The target is an aldo/keto reductase from an unclassified Phascolarctobacterium.

Target sequence: MEKYQFGFGCMRLPLLNADDVTSFDFAKTEQLFDAYLNFGFTYFDTAYTYHGYQCEKAVRKALVERHPRSAFELATKMPLRDFKDTADLETIFNEQRTNCGVDYFDYYLLHNMGTNVYEKCRKYGAFDFIAAKI

Starting nanobody, numbered sequentially along the chain: DVQLVESGGGLVQPGGSLRLSCAASGDIKFNGDPGWYRQAPGKQRELVATINRIGSTDYADSVKGRFTISRDNAKNTVYLQMNSLRPEDTAVYYCNAERYLIGDDYVDYWGQGTLVTVSS

Predicted structure:
Amino acid sequence: MEKYQFGFGCMRLPLLNADDVTSFDFAKTEQLFDAYLNFGFTYFDTAYTYHGYQCEKAVRKALVERHPRSAFELATKMPLRDFKDTADLETIFNEQRTNCGVDYFDYYLLHNMGTNVYEKCRKYGAFDFIAAKI
Amino acid sequence: DVQLVESGGGLVQPGGSLRLSCAASGDIKFNGDPGWYRQAPGKQRELVATINRIGSTDYADSVKGRFTISRDNAKNTVYLQMNSLRPEDTAVYYCNAERYLIGDDYVDYWGQGTLVTVSS
Repeated sequence: MEKYQFGFGCMRLPLLNADDVTSFDFAKTEQLFDAYLNFGFTYFDTAYTYHGYQCEKAVRKALVERHPRSAFELATKMPLRDFKDTADLETIFNEQRTNCGVDYFDYYLLHNMGTNVYEKCRKYGAFDFIAAKI
Repeated sequence: DVQLVESGGGLVQPGGSLRLSCAASGDIKFNGDPGWYRQAPGKQRELVATINRIGSTDYADSVKGRFTISRDNAKNTVYLQMNSLRPEDTAVYYCNAERYLIGDDYVDYWGQGTLVTVSS
């Protein structure tokens, strides 16, 4: 049997104040995450830069700290604008694990790949880095 | 009302030092890669230095080893320490900061600039 995957995108989590992208409404966010899981879906998608660099921490609080690790799949993304050298790749990846409160990600994606960052990725080994972390 | 405010410019002799500061007024936070740019008379604005949120830096070749960018997240301030100044460093120096909106979108903010003159 083939299963269609649905993902919970964490780019637009509920906010208490629409003018502050970090003003998470955790009560609503927890309700949405719990409902999503109760319907049998498991995939959550976040990124380093979402919500002013605070989304991964919000996902930790609302999802990771409240559910067994086996209950969900978590994806985050390599921030292609933010790294400046090869050493940054490991430093940022470790920060993301800490931000999300996980030992591993089920997926680690290239965030906003385009021609403007492609040569940077080749120069600093971003493709080899992400292949080693899969 | 939100503004970036540069300070620390002035007249200095060759070989001297200046420290520029850029502070946000209002509710801007340095979420992305803030940086310093400069524009000399008759020239295009050029990148001087940027710093990411984990402290990694990038410099124009012309200033490497002489200039140091740093940030103080608690004060929402970015600094440029300029040592061994040369007449060629004479320019208006601009602070740039990015404010992330929801998702991947962002807005650039620019300061009004601070003049650095290196002359005997």

Every structure and binding outcome described here is computed, not measured.

The sequence containing D33E in CDR1 and Y100Q in CDR3 is predicted to bind the target more tightly. Binder D33 forms a salt bridge with target K84 but sits near the like charge of target D82. The longer glutamate keeps the bridge, also reaches target K120, and avoids that close approach. Binder Q100 gives up the tyrosine's contact with target T49 and hydrogen bond to R81, and rests against G52 and Y53. Reduced repulsion may help, although the mutations are not tested separately. Both enter the running best.

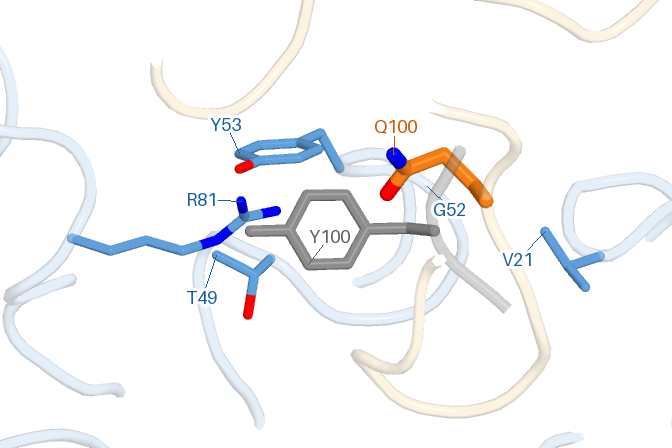
Y100Q near target T49, G52, Y53 and R81, with the old side chain gray, the new one orange and target residues blue. The close-ups each come from a single predicted structure, whose polar contacts are dashed; some don't hold up in repeat predictions, and the text doesn't count them.

Binding-wise, the D104E mutant is predicted to be impaired. In CDR3, aspartate lies against target T49, Y50 and H111 and hydrogen-bonds to H111 and N112. Glutamate keeps those bonds but trades T49 for M11, while binder Q100 loses contact with target Y53. The extra methylene may fit this site less well, so D104 stays.

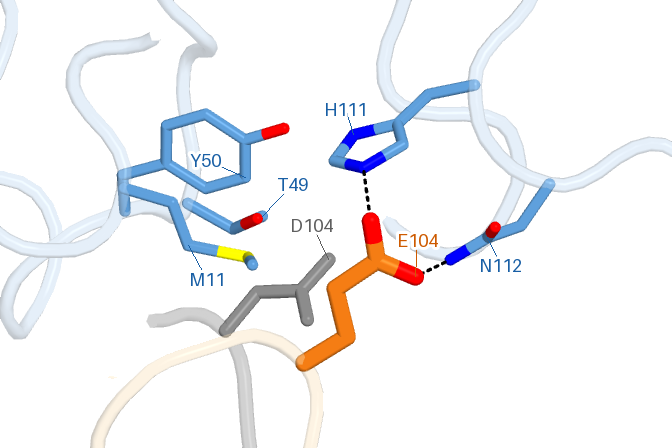
D104E among target M11, T49, Y50, H111 and N112.

Swap in I54L and the nanobody is expected to be a weaker binder. Both isomers place this CDR2 position against the helical target residues D88, T91 and I92, although binder Q100 again slips off target Y53. The contacts do not settle the cause, but isoleucine's branching may better match the helix surface. I54 is retained.

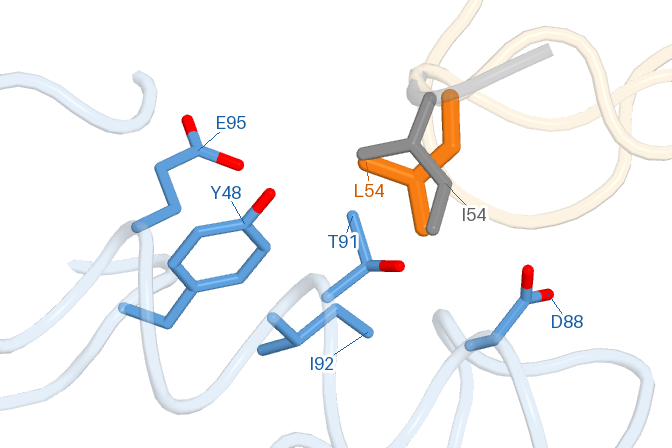
I54L beside target D88, T91 and I92.

Predicted binding under I51V, S56Q, L101G and D104I is greatly impaired, and no reliable complex emerges. In the running best, binder I51 and L101 only graze target K84 and V21, respectively. Binder S56 hydrogen-bonds to target D88, and binder D104 to target H111 and N112. Isoleucine cannot make the aspartate's side-chain bonds, a plausible cost, but no single mutation can be blamed. None is kept.

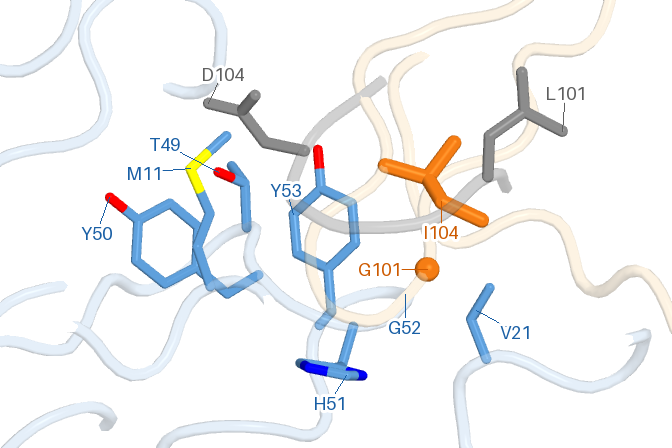
D104I and L101G laid onto the earlier design's pose, near target M11, V21 and T49 to Y53.

The sequence containing N31D, N52R, S56D and Y106D is predicted to bind far more loosely, with no dependable placement on the target. Binder N31 and Y106 originally lean on target Y53 and R81, respectively, while binder N52 and S56 both touch target K84 and hydrogen-bond to D88. An aspartate at 56 could repel D88, and an arginine at 52 could crowd K84 with a like charge. These remain inferences, and the set is discarded.

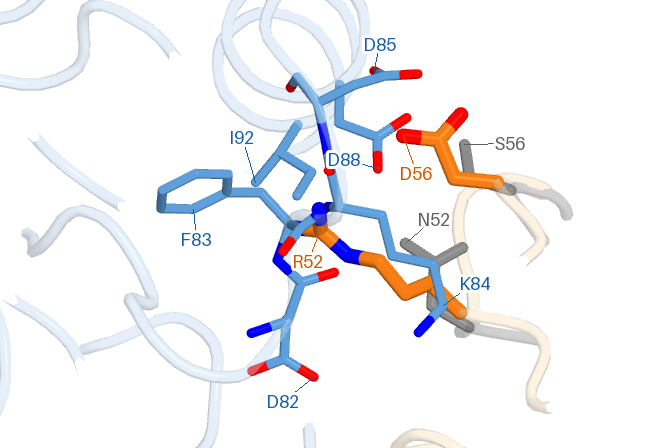
N52R and S56D laid onto the earlier design's pose, near target D82, K84, D85 and D88.

The mutant with S56N, T57E, I102L and Y106F has impaired binding in the model. Binder N56 keeps the hydrogen bond to target D88 and adds another to D85, while binder E57 loses threonine's faint contact with target K84. Binder L102 meets target R12 and V21 as isoleucine does, and binder F106 extends from target R81 to T49 and Y53. Binder Q100 leaves target Y53 and bonds to the backbone of H51 and G52. The added contacts do not explain the decline, and the running best stands.

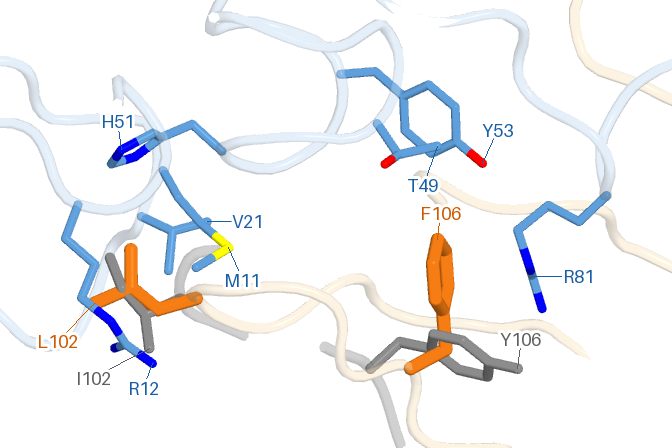
I102L and Y106F near target R12, V21, T49, Y53 and R81.

With L101I swapped in, the nanobody is predicted to be a weaker binder. Leucine at this CDR3 position only brushes target V21, and isoleucine makes no lasting contact. Nearby, binder Q100 and D104 no longer rest against target Y53 and H111, respectively. Branching next to the backbone may disturb the loop, and the mutation is dropped.

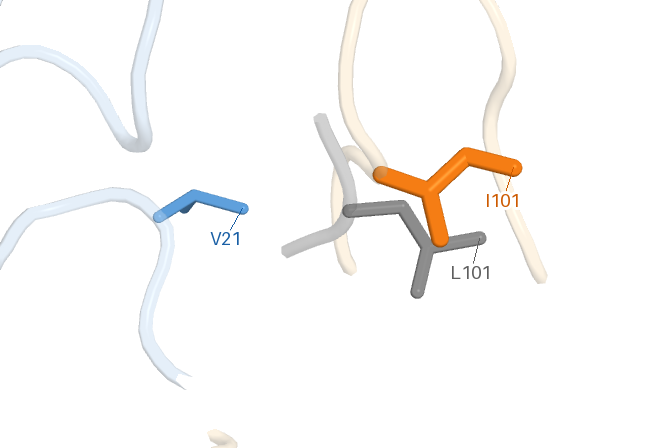
L101I near target V21.

Binding under L101P is computed to be impaired. Proline lightly touches target H51 and G52 as well as V21. Binder E33 settles against target K84, but Q100 loses target Y53. The proline ring restricts the backbone, which may suit this stretch of CDR3 poorly. Leucine stays in place.

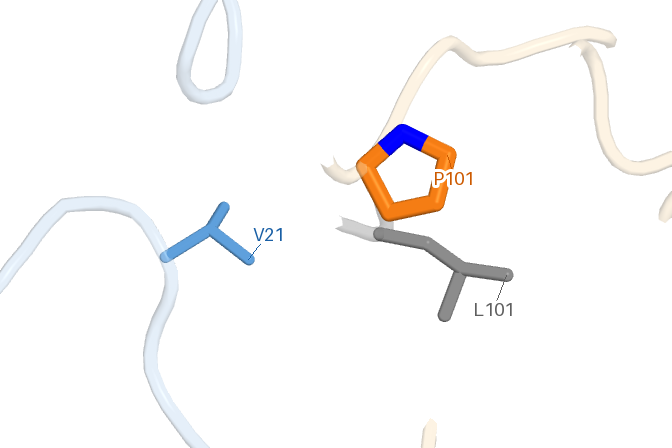
L101P near target V21.

The sequence containing G103F is predicted to bind much more loosely. The backbone of this CDR3 glycine hydrogen-bonds to the backbone of target M11 and H51. Phenylalanine instead lies against M11 and R12, and binder Q100 and D104 lose their close fit with target Y53 and H111. A side chain here probably hinders the loop's approach to the target, so glycine is kept.

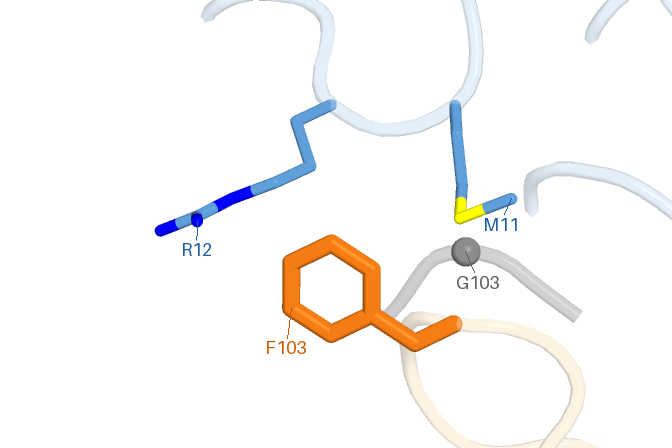
G103F beside target M11 and R12.

For the P34A mutant, predicted binding is improved. Neither residue at this CDR1 position makes a persistent contact with the target, yet binder Q100 gains one with target T49. The effect is probably indirect: alanine frees the backbone and restores its amide hydrogen, which may let the neighboring loops settle better. P34A joins the running best.

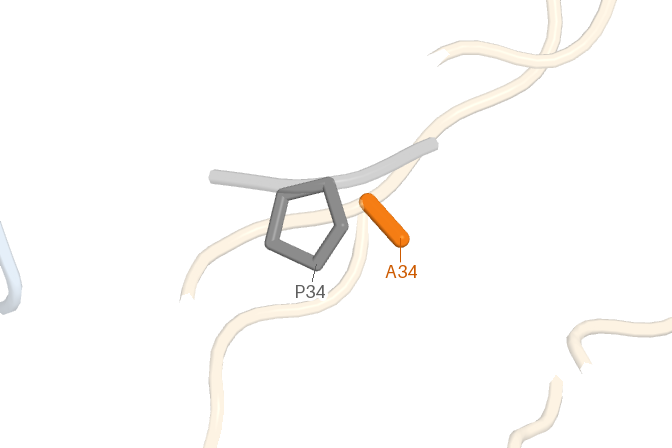
P34A, with no target residue close enough to be drawn.

Swap in E33R and G103D and the model gives a weaker binder. Reversing the charge at binder position 33 removes the salt bridge to target K84, and binder T50 and N52 also lose their hold on that lysine, although T57 and D58 move in. Binder D103 presses against target M11, which glycine only skims, and D104 loses its hydrogen bond to target H111. Either mutation could be costly, and neither is carried forward.

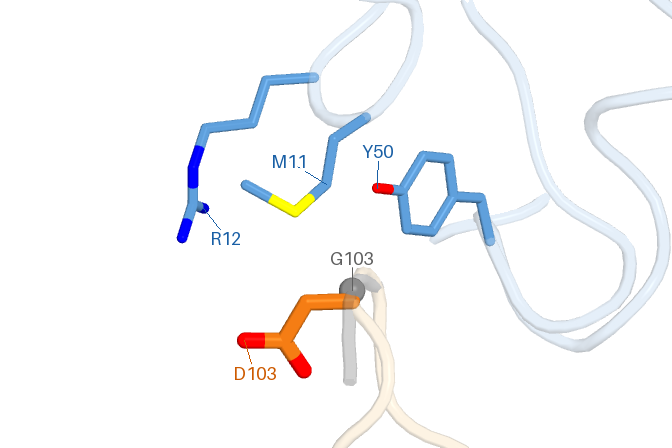
G103D near target M11, R12 and Y50.

Binding under I54K is predicted to be severely impaired, and the model cannot place the mutant with confidence. Isoleucine covers target D88, T91 and I92 with a compact nonpolar side chain. Lysine might seem suited to the nearby acids, but it probably fits this patch poorly and is costly to shield from water. Together with I54L, this suggests that shape matters as well as hydrophobicity. I54 stays.

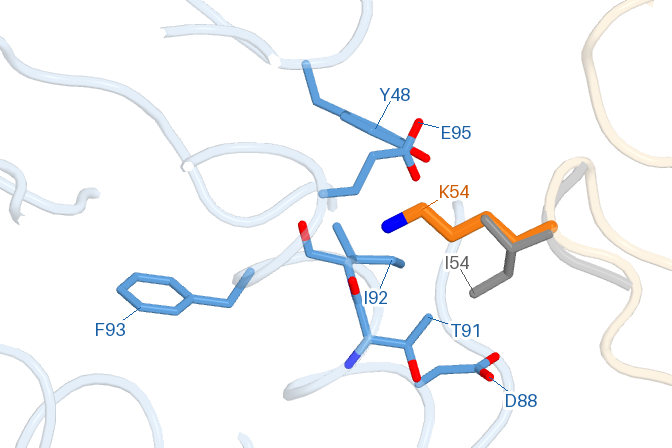
I54K laid onto the earlier design's pose, near target D88, T91, I92 and E95.

The sequence containing R53S, E98V, D104G and Y106A is expected to bind far more loosely and yields no trustworthy complex. In the running best, binder R53 lies against target Y48 and Y53, hydrogen-bonds to Y48 and pairs with E95. Binder E98 forms a salt bridge with target R81, which Y106 also touches, and binder D104 bonds to target H111 and N112. The replacements remove all these charged and aromatic groups together, so their individual importance is unresolved. The set is discarded.

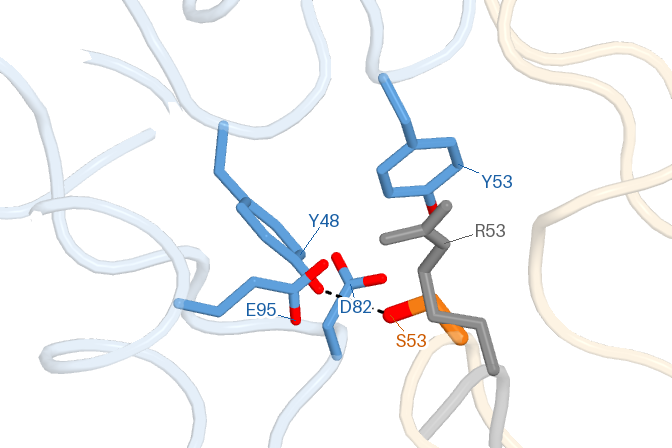
R53S near target Y48, Y53, D82 and E95.

The mutant combining S56T, T57A, R99V and L101G is predicted to have improved binding. Binder T56 keeps serine's contact with target K84 and hydrogen bond to D88, and now also nestles against D88. Position 57 still just grazes target K84, and position 99 has no stable target contact before or after. Binder G101 retains leucine's backbone hydrogen bond to target G52, which needs no side chain, while D104 sits less closely against target H111. A snugger threonine or a more pliable CDR3 could contribute, but neither is isolated. All four mutations enter the running best.

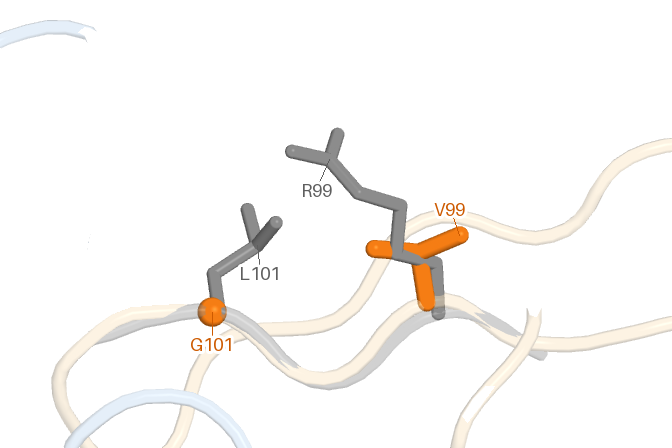
L101G and R99V, with no target residue close enough to be drawn.

With N52Y and I102W, the nanobody is modelled as a weaker binder. Binder Y52 spreads over target D82, F83 and K84 but loses asparagine's hydrogen bonds to D88 and the D82 backbone. Binder W102 keeps isoleucine's contacts with target R12, V21 and H51 and adds L15. Binder A57 and D58 engage target K84, but E33 and T50 lose their bonds to it, and binder R53 loses its salt bridge to target E95. The added bulk seems to disrupt the polar network, and neither mutation is kept.

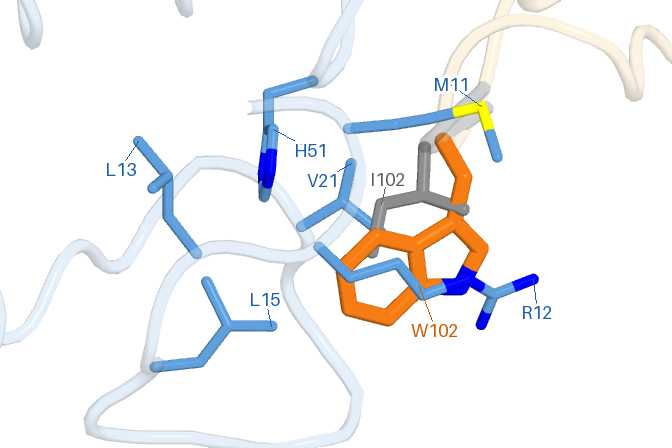
I102W near target R12, L15, V21 and H51.

Computed binding under G101P is impaired. The backbone hydrogen bond to target G52 survives, but binder Q100 loses contact with G52 and binder D104 loses its bond to target N112. As with L101P, a constrained backbone may misalign the neighboring residues. Glycine remains.

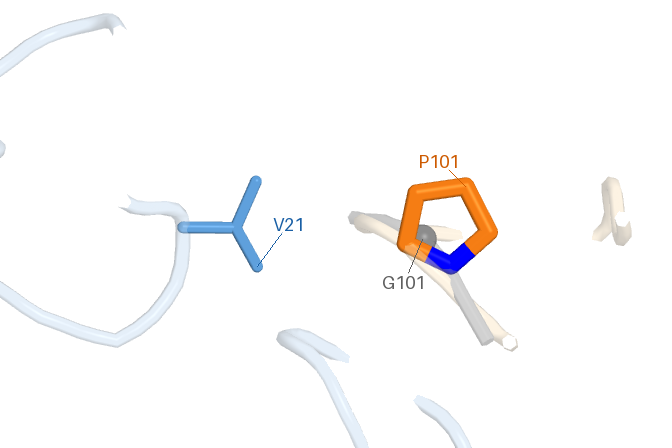
G101P near target V21.

The sequence containing I51V, E98D, G101S and D104E is predicted to bind much more loosely. Binder V51 still brushes target K84, D98 keeps the salt bridge to target R81, and S101 keeps the backbone bond to target G52. However, binder E104 holds target H111 without N112, and binder R53 and I102 lose their hydrogen bonds to target Y48 and H51, respectively. D104E is unfavorable alone and may contribute here, but the other mutations' shares are unknown. The running best is unchanged.

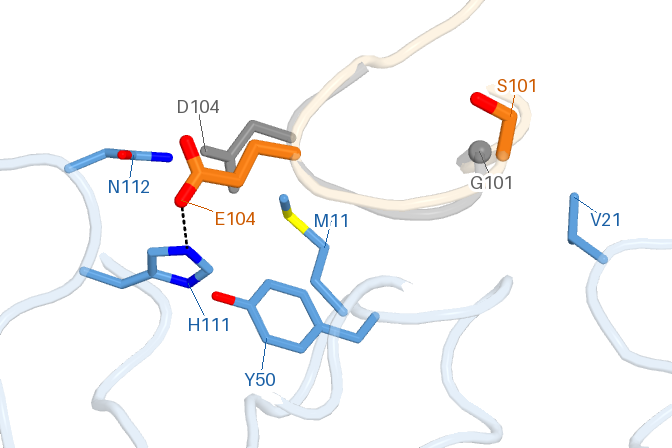
D104E and G101S near target M11, V21, Y50, H111 and N112.

The best design overall carries D33E, P34A, S56T, T57A, R99V, Y100Q and L101G. It has a confidently modelled interface and is predicted to bind far better than the starting nanobody.

Its sequence is: DVQLVESGGGLVQPGGSLRLSCAASGDIKFNGEAGWYRQAPGKQRELVATINRIGTADYADSVKGRFTISRDNAKNTVYLQMNSLRPEDTAVYYCNAEVQGIGDDYVDYWGQGTLVTVSS

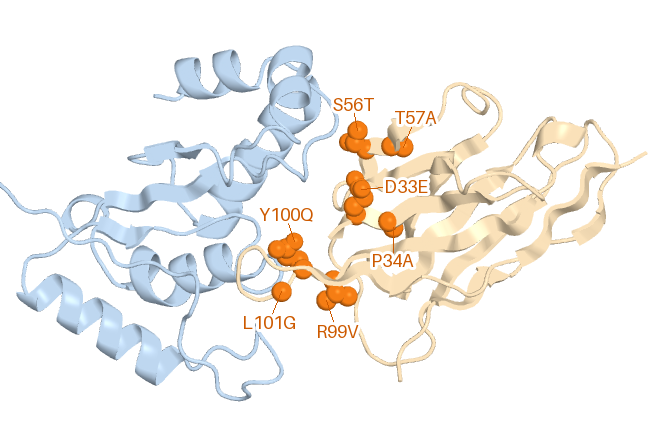
The whole final complex, with the target pale blue, the binder pale orange and the side chains that differ from the start shown as orange spheres.

Around target K84 and D88, the predictions favor a polar network: glutamate at binder position 33, with the small hydrogen-bonding side chains of T50, N52 and T56. The neighboring target helix is best served by isoleucine at binder position 54. The favored design also keeps binder R53 against target Y48 and E95, N31 against target Y53, and E98 and Y106 against target R81, although these are never varied alone.

In CDR3, the predictions favor a close backbone approach, with glycines at 101 and 103. Binder Q100 lies along target T49, G52 and Y53, nonpolar I102 meets target R12, V21 and H51, and the short acid D104 reaches target H111 and N112. Away from the target, alanine is preferred to proline at 34.

The predictions disfavor leucine or lysine at 54, proline or isoleucine at 101, bulk at 103 and a longer acid at 104. Combinations that put a positive charge at 33 or a large residue at 52 also fare poorly, and extra contacts appear to be of little value when they displace existing hydrogen bonds and salt bridges.